User: The target is the bacterial sulfur carrier protein ThiS: MKITLNGNEKDISDEIVLSALLSEIGIDERGTAVAINGEIVSKKTFHEKKINAGDRIDLLRAIGGG

The starting binder is a nanobody, numbered sequentially along its chain: QVQLVESGGGLVQAGGSLRLSCAASGRTSSIFQYGWFRQAPGKERDIVAAINLERGRTYYADSVKGRFTISRDNAKNTVYLQMNSLKPEDTAVYYCNAAYYVEGTGGIGESWGQGTQVTVSS

Predicted structure:
């Protein structure tokens, strides 16, 4: 499925949750805040937050001691 | 080399409003992102809102979306958090954060303010 990551279109696995996506692209979730469609996702829900086609995902670097 | 000072905290009744300010000084031209965080007693510090200057976008935690607005005064190097419809659950110390590029290294630095207390009574 297609999503936007930091303004760039990406083709990713279907039925993926946010924690798996971050692992797939090599991002340490402890050092990064993540927003989906402008909404910041709580870190405790990363493992259950489903990614949908057309989602806009922004990584917010240097947030909180990453 | 970026200093941040928050202001505007206080005691307010539920349903009320406050506006927090964060004044940046020092090497402010290298700042690419501001954030507001909060920490309640016994809890981890959580991001509340962010404004990314490179993407020109704002971001909000679900718990504050529709009630809080982050904004920036370009001329004064000042970021605001307008907090409306306040709830007792919003009680916390609020911190301003800035992310900036470190000269000569391509690295990223962070600065934090000292925090401002917001207390929402029921």

Expert: All structures and binding outcomes here are computed predictions, not measurements.

User: The binder's Glu110, in CDR3, touches target Ala62 and hydrogen-bonds to the backbone of Ile63, Gly64 and Gly65. Does predicted binding survive E110N intact?

Expert: No, it weakens sharply, and no reliable pose emerges. A shorter, neutral side chain probably cannot hold this stretch of the target's tail. The starting design remains the reference.

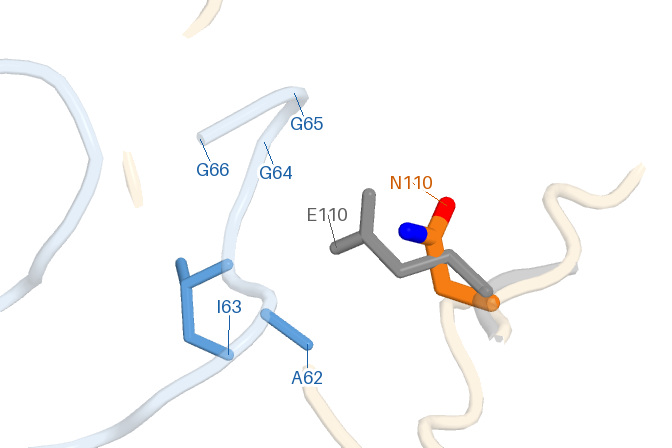
E110N is overlaid on the earlier pose beside target Ala62 to Gly66, with the old side chain gray, the new orange and the target blue. Only one of the repeated predictions is pictured each time, with dashes for its possible hydrogen bonds; a bond that most other predictions lack is treated as absent in the text.

User: Next come Y59I, N97E, I108L and E110D. Binder Tyr59 lies against target Ala35, Gly38, Ile40, Asp58 and Leu60, hydrogen-bonding to Asp58. Asn97 grazes the tail, and Ile108 touches target Arg61. How does this variant stack up against the reference?

Expert: Far behind in predicted binding, with no dependable placement. Losing the tyrosine or shortening Glu110 could each be responsible.

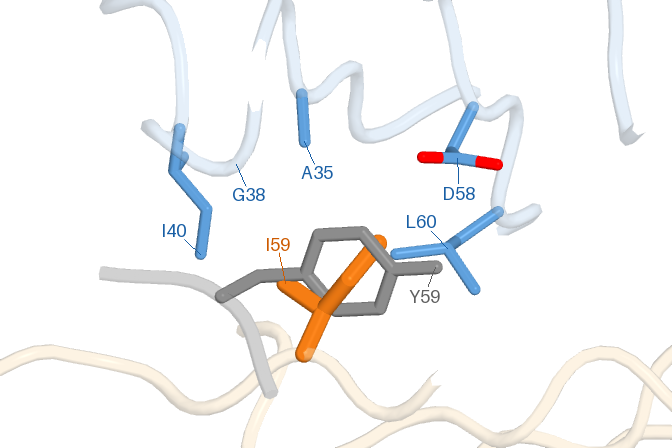
Y59I is shown with target Ala35, Gly38, Ile40, Asp58 and Leu60.

User: Binder Asn97, Ala99 and Tyr101 only brush the target's Arg61 to Ile63 stretch. Do N97F, A99M and Y101I, together with E110D, enhance predicted binding?

Expert: No, they reduce it, and the pose is uncertain. Added bulk may crowd the tail, though the shortened Glu110 is also a suspect.

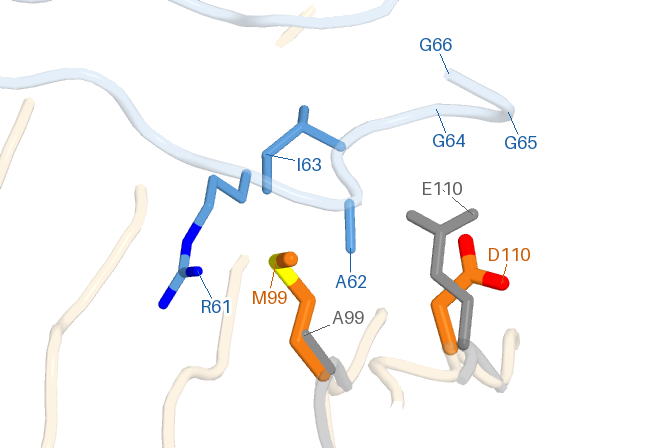
E110D and A99M are overlaid on the earlier pose beside target Arg61 to Gly66.

User: Binder Gln33 bonds to target Arg61's backbone and touches Ile63, while Arg55 touches Asp58 and bonds to Leu59's backbone. Gly56 has no stable contact, and Asn97 has little. How is predicted binding affected by Q33E, R55L, G56R and N97D?

Expert: Positively, and this becomes the reference. Glu33 bonds to the backbone of target Arg61 and Ala62, and Asp97 to that of Ile63 and Gly64. Leu55 touches target Asn6, the binder's new Arg56 finds no steady partner, and its Arg57 gains a salt bridge to Asp58. Carboxylates accepting hydrogen bonds from backbone NH groups plausibly explain the gain, though no replacement is isolated.

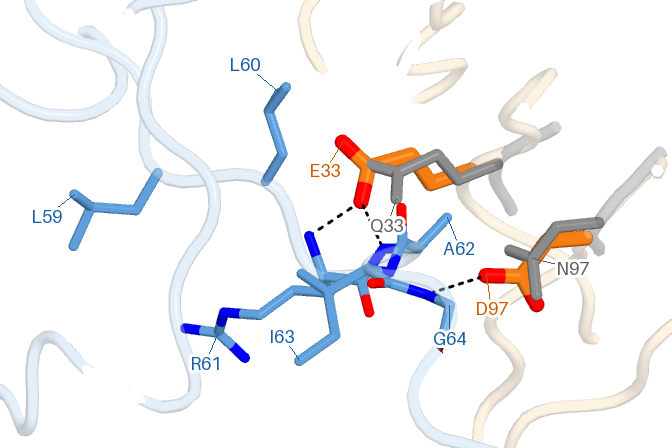
Q33E and N97D are shown with target Leu59 to Gly64.

User: Any predicted penalty from E33M, Y34I, Y59R and E110T? Binder Glu33 and Glu110 bond to the tail, Tyr34 skims target Ala62, and Tyr59 covers the patch around Ile40.

Expert: Yes, a heavy one, with no convincing pose. Removing two backbone anchors and the aromatic ring at once is probably too much.

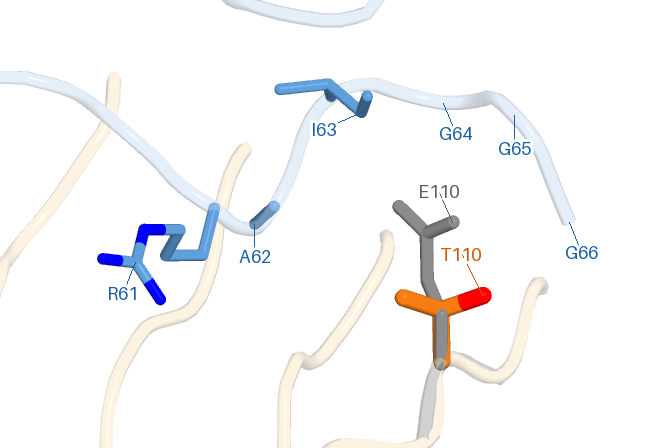
E110T is overlaid on the earlier pose beside target Arg61 to Gly66.

User: Binder Asp97 touches target Ala62 and bonds to Ile63 and Gly64. What is the expected outcome of D97E?

Expert: Probably diminished binding. Glu97 still touches Ala62 but makes neither bond, and binder Glu110 loses its bond to Ile63. The charge is unchanged, so the extra length likely misplaces the carboxylate.

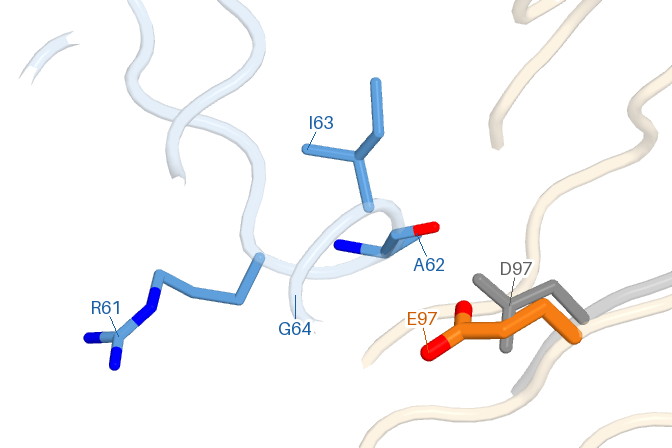
D97E is shown with target Arg61 to Gly64.

User: Binder Glu33 sits against target Leu60 to Ala62, and Ala50 just reaches Leu60. Does modelled binding hold up under E33W and A50Y?

Expert: No, it falls steeply, and the binder finds no clear position. Two large rings may not fit here, and Glu33's carboxylate is gone.

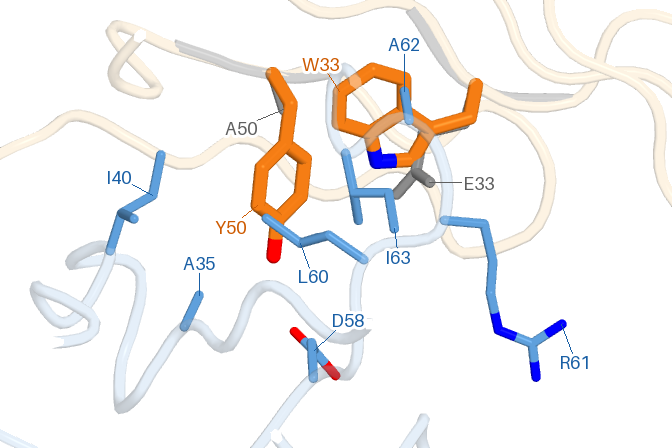
E33W and A50Y are overlaid on the earlier pose near target Ile40 and Leu60 to Ile63.

User: How does a variant with Y34V and Y59I compare with the reference? Binder Tyr34 hardly meets the target, while Tyr59 packs broadly and bonds to Asp58.

Expert: Its predicted binding is far behind, without a trustworthy pose. Isoleucine lacks Tyr59's flat ring and hydroxyl, the likelier cause, although Tyr34 might support the binder's fold.

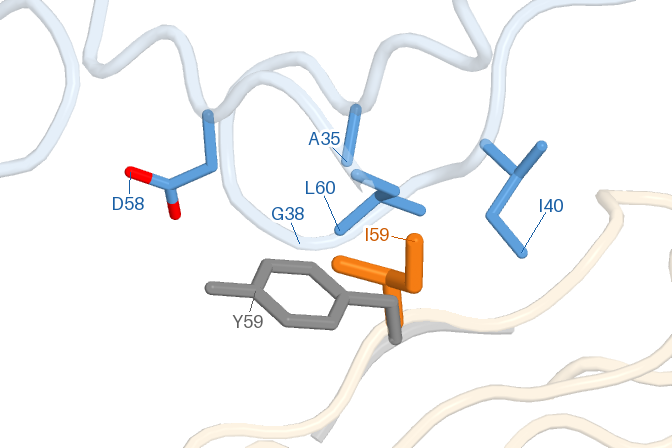
Y59I is overlaid on the earlier pose with target Ala35, Gly38, Ile40, Asp58 and Leu60.

User: Binder Leu55 touches target Asn6, and Arg57 pairs with Asp58 while lying against the target's Arg56. Tyr59 and Glu110 hold their hydrogen bonds. Do L55I, R57E, Y59F and E110D enhance predicted binding?

Expert: No, they greatly reduce it, leaving the complex unresolved. Glu57 could repel target Asp58, and Phe59 has no hydroxyl to offer it, but the effects cannot be separated.

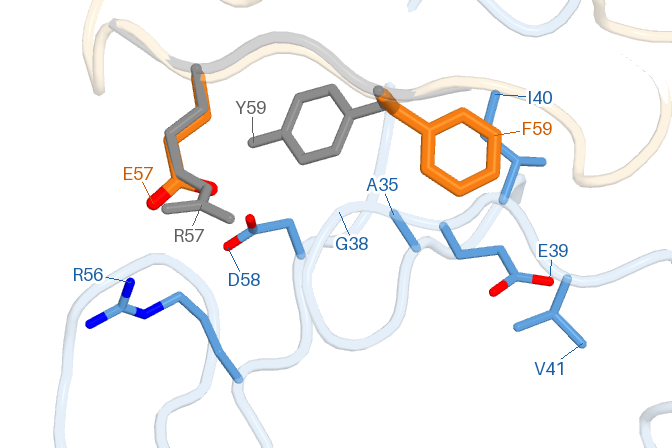
Y59F and R57E are overlaid on the earlier pose near target Gly38, Ile40, Arg56 and Asp58.

User: How does R57Q alone affect predicted binding? Binder Arg57 has that salt bridge, but also a like-charged neighbor in target Arg56.

Expert: Very negatively, with no credible pose. Attraction to target Asp58 apparently outweighs any repulsion in this reference.

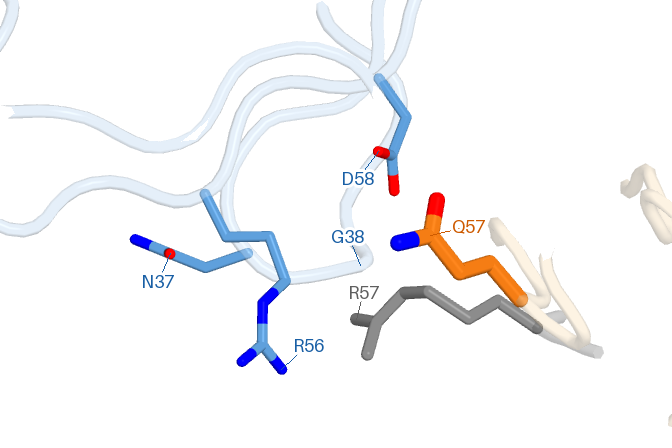
R57Q is overlaid on the earlier pose with target Asn37, Gly38, Arg56 and Asp58.

User: Is there a predicted penalty from D97L, where binder Asp97 bonds to the backbone of target Ile63 and Gly64?

Expert: Yes, a penalty. Leu97 keeps only the Ala62 contact, and binder Glu110 also loses its bonds to Ile63 and Gly64. Binder Ala50 gains a contact with Ile63, but nonpolar packing seems a poor substitute for hydrogen bonds here.

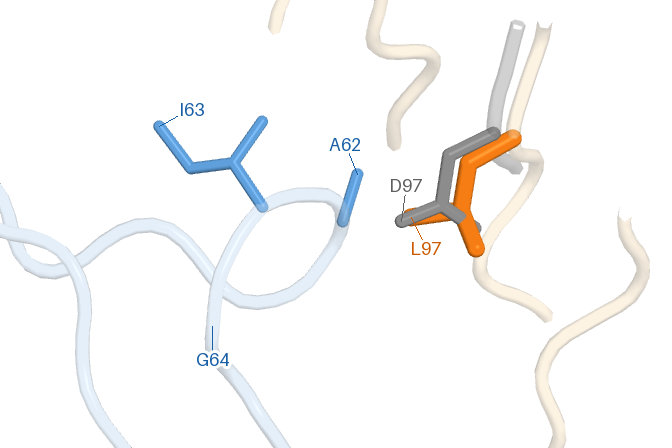
D97L is shown with target Ala62, Ile63 and Gly64.

User: What is the expected outcome of E33Y, given binder Glu33's bonds to target Arg61 and Ala62?

Expert: Probably weaker binding. Tyr33 rests on Leu60 and Arg61 without those bonds. The pose shifts, and binder Tyr60 loses its backbone bond to target Gly38, suggesting that Glu33 helps align the wider interface.

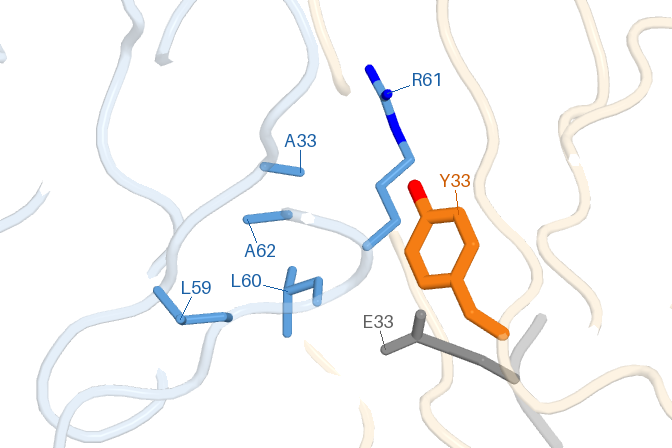
E33Y is shown with target Ala33 and Leu59 to Ala62.

User: In the current reference, binder Glu110 bonds to target Ile63, Gly64 and Gly65. Does predicted binding survive E110N here?

Expert: Yes, and it improves, making this the reference. Asn110 bonds to target Arg61's backbone, and binder Asp97 adds packing on Gly64. This replacement was very costly in the starting design. Now Asp97 holds the tail, so a second nearby carboxylate may be redundant or even repulsive.

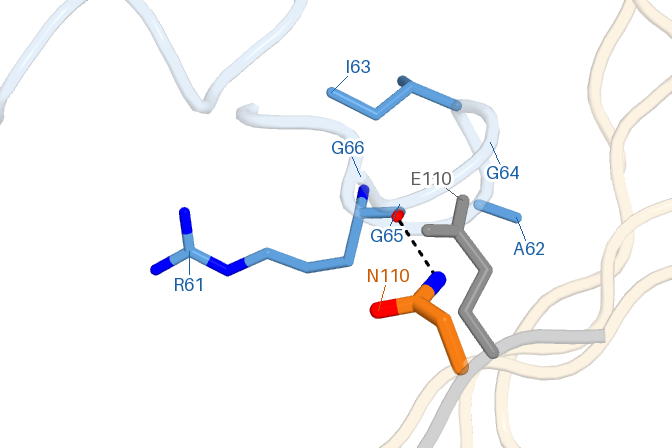
E110N is shown with target Arg61 to Gly66.

User: How do D97N, Y100E, Y101H and V102I stack up against that reference? Of these binder residues, only Asp97 consistently meets the target, at Ala62 to Gly64.

Expert: Behind it in predicted binding. Asn97 touches Ala62 without the backbone bonds, and binder Arg45 loses hold of Gly64. The other three still make no steady contact, so the lost carboxylate is the likeliest cause.

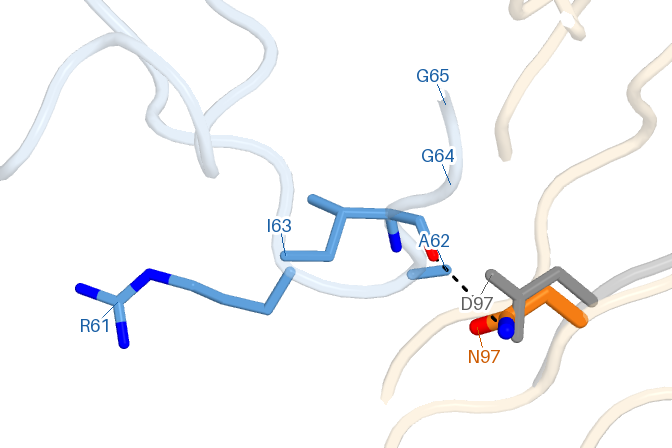
D97N is shown with target Arg61 to Gly65.

User: Binder Phe32 leans on target Arg61, and Ala99 on Arg61 and Ala62. Do F32D and A99W enhance modelled binding?

Expert: No, they cut it drastically, and no firm pose remains. Tryptophan may overfill alanine's space, while aspartate gives up the ring's packing.

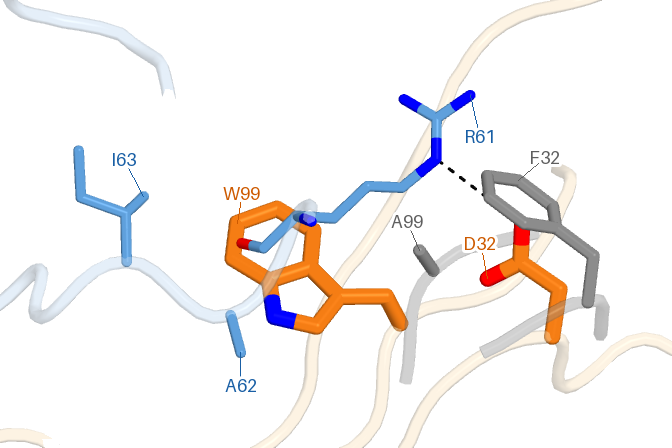
A99W and F32D are shown with target Arg61, Ala62 and Ile63.

User: Binder Leu55 touches target Asn6 and Asp58, while Tyr100 has no lasting contact. How is predicted binding affected by L55R and Y100S?

Expert: Positively, and both are carried forward. The restored Arg55 forms a salt bridge with target Asp58 and hydrogen-bonds to Asn6 and Leu59's backbone. Ser100 has no steady partner, so arginine probably drives the gain, and the earlier improvement may have come despite R55L.

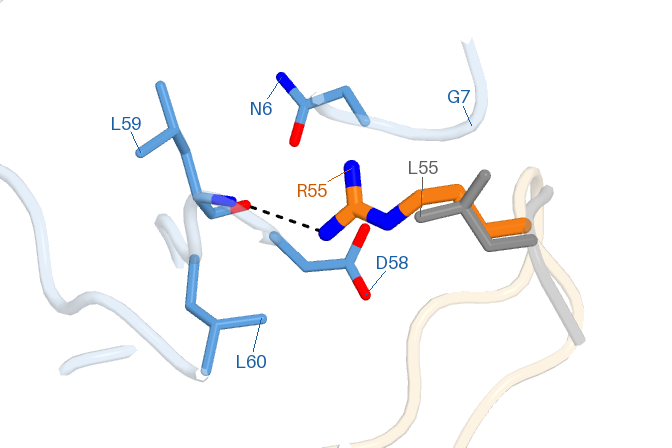
L55R is shown with target Asn6, Gly7 and Asp58 to Leu60.

User: Which design is best overall?

Expert: That last variant, carrying Q33E, G56R, N97D, Y100S and E110N. Its predicted binding is far better than the starting design's, with moderate confidence in the interface.

Its sequence is: QVQLVESGGGLVQAGGSLRLSCAASGRTSSIFEYGWFRQAPGKERDIVAAINLERRRTYYADSVKGRFTISRDNAKNTVYLQMNSLKPEDTAVYYCDAASYVEGTGGIGNSWGQGTQVTVSS

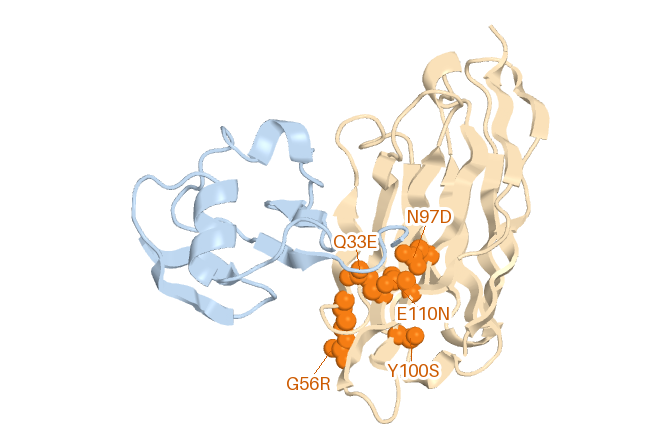
The final complex shows the target in pale blue, the binder in pale orange and the changed side chains as orange spheres.

User: What does this target want from a binder?

Expert: The predictions favor hydrogen bonds to the backbone of its tail, from Arg61 to Gly64. On the binder, that means glutamate at 33 and aspartate at 97, with asparagine at 110 once that aspartate is in place.

They also favor arginines at binder positions 55 and 57, near target Asp58, and Tyr59 across the Ala35, Ile40 and Leu60 patch, although that tyrosine is never replaced alone. The binder's framework adds Tyr60's backbone bonds to Gly38 and Ile40, and Lys65's salt bridge to Glu39.

They disfavor a longer or nonpolar residue at 97, an aromatic ring at 33 and removing the positive charge at 57. Bulk at 50 or 99 also looks risky, though that evidence comes only from combined replacements.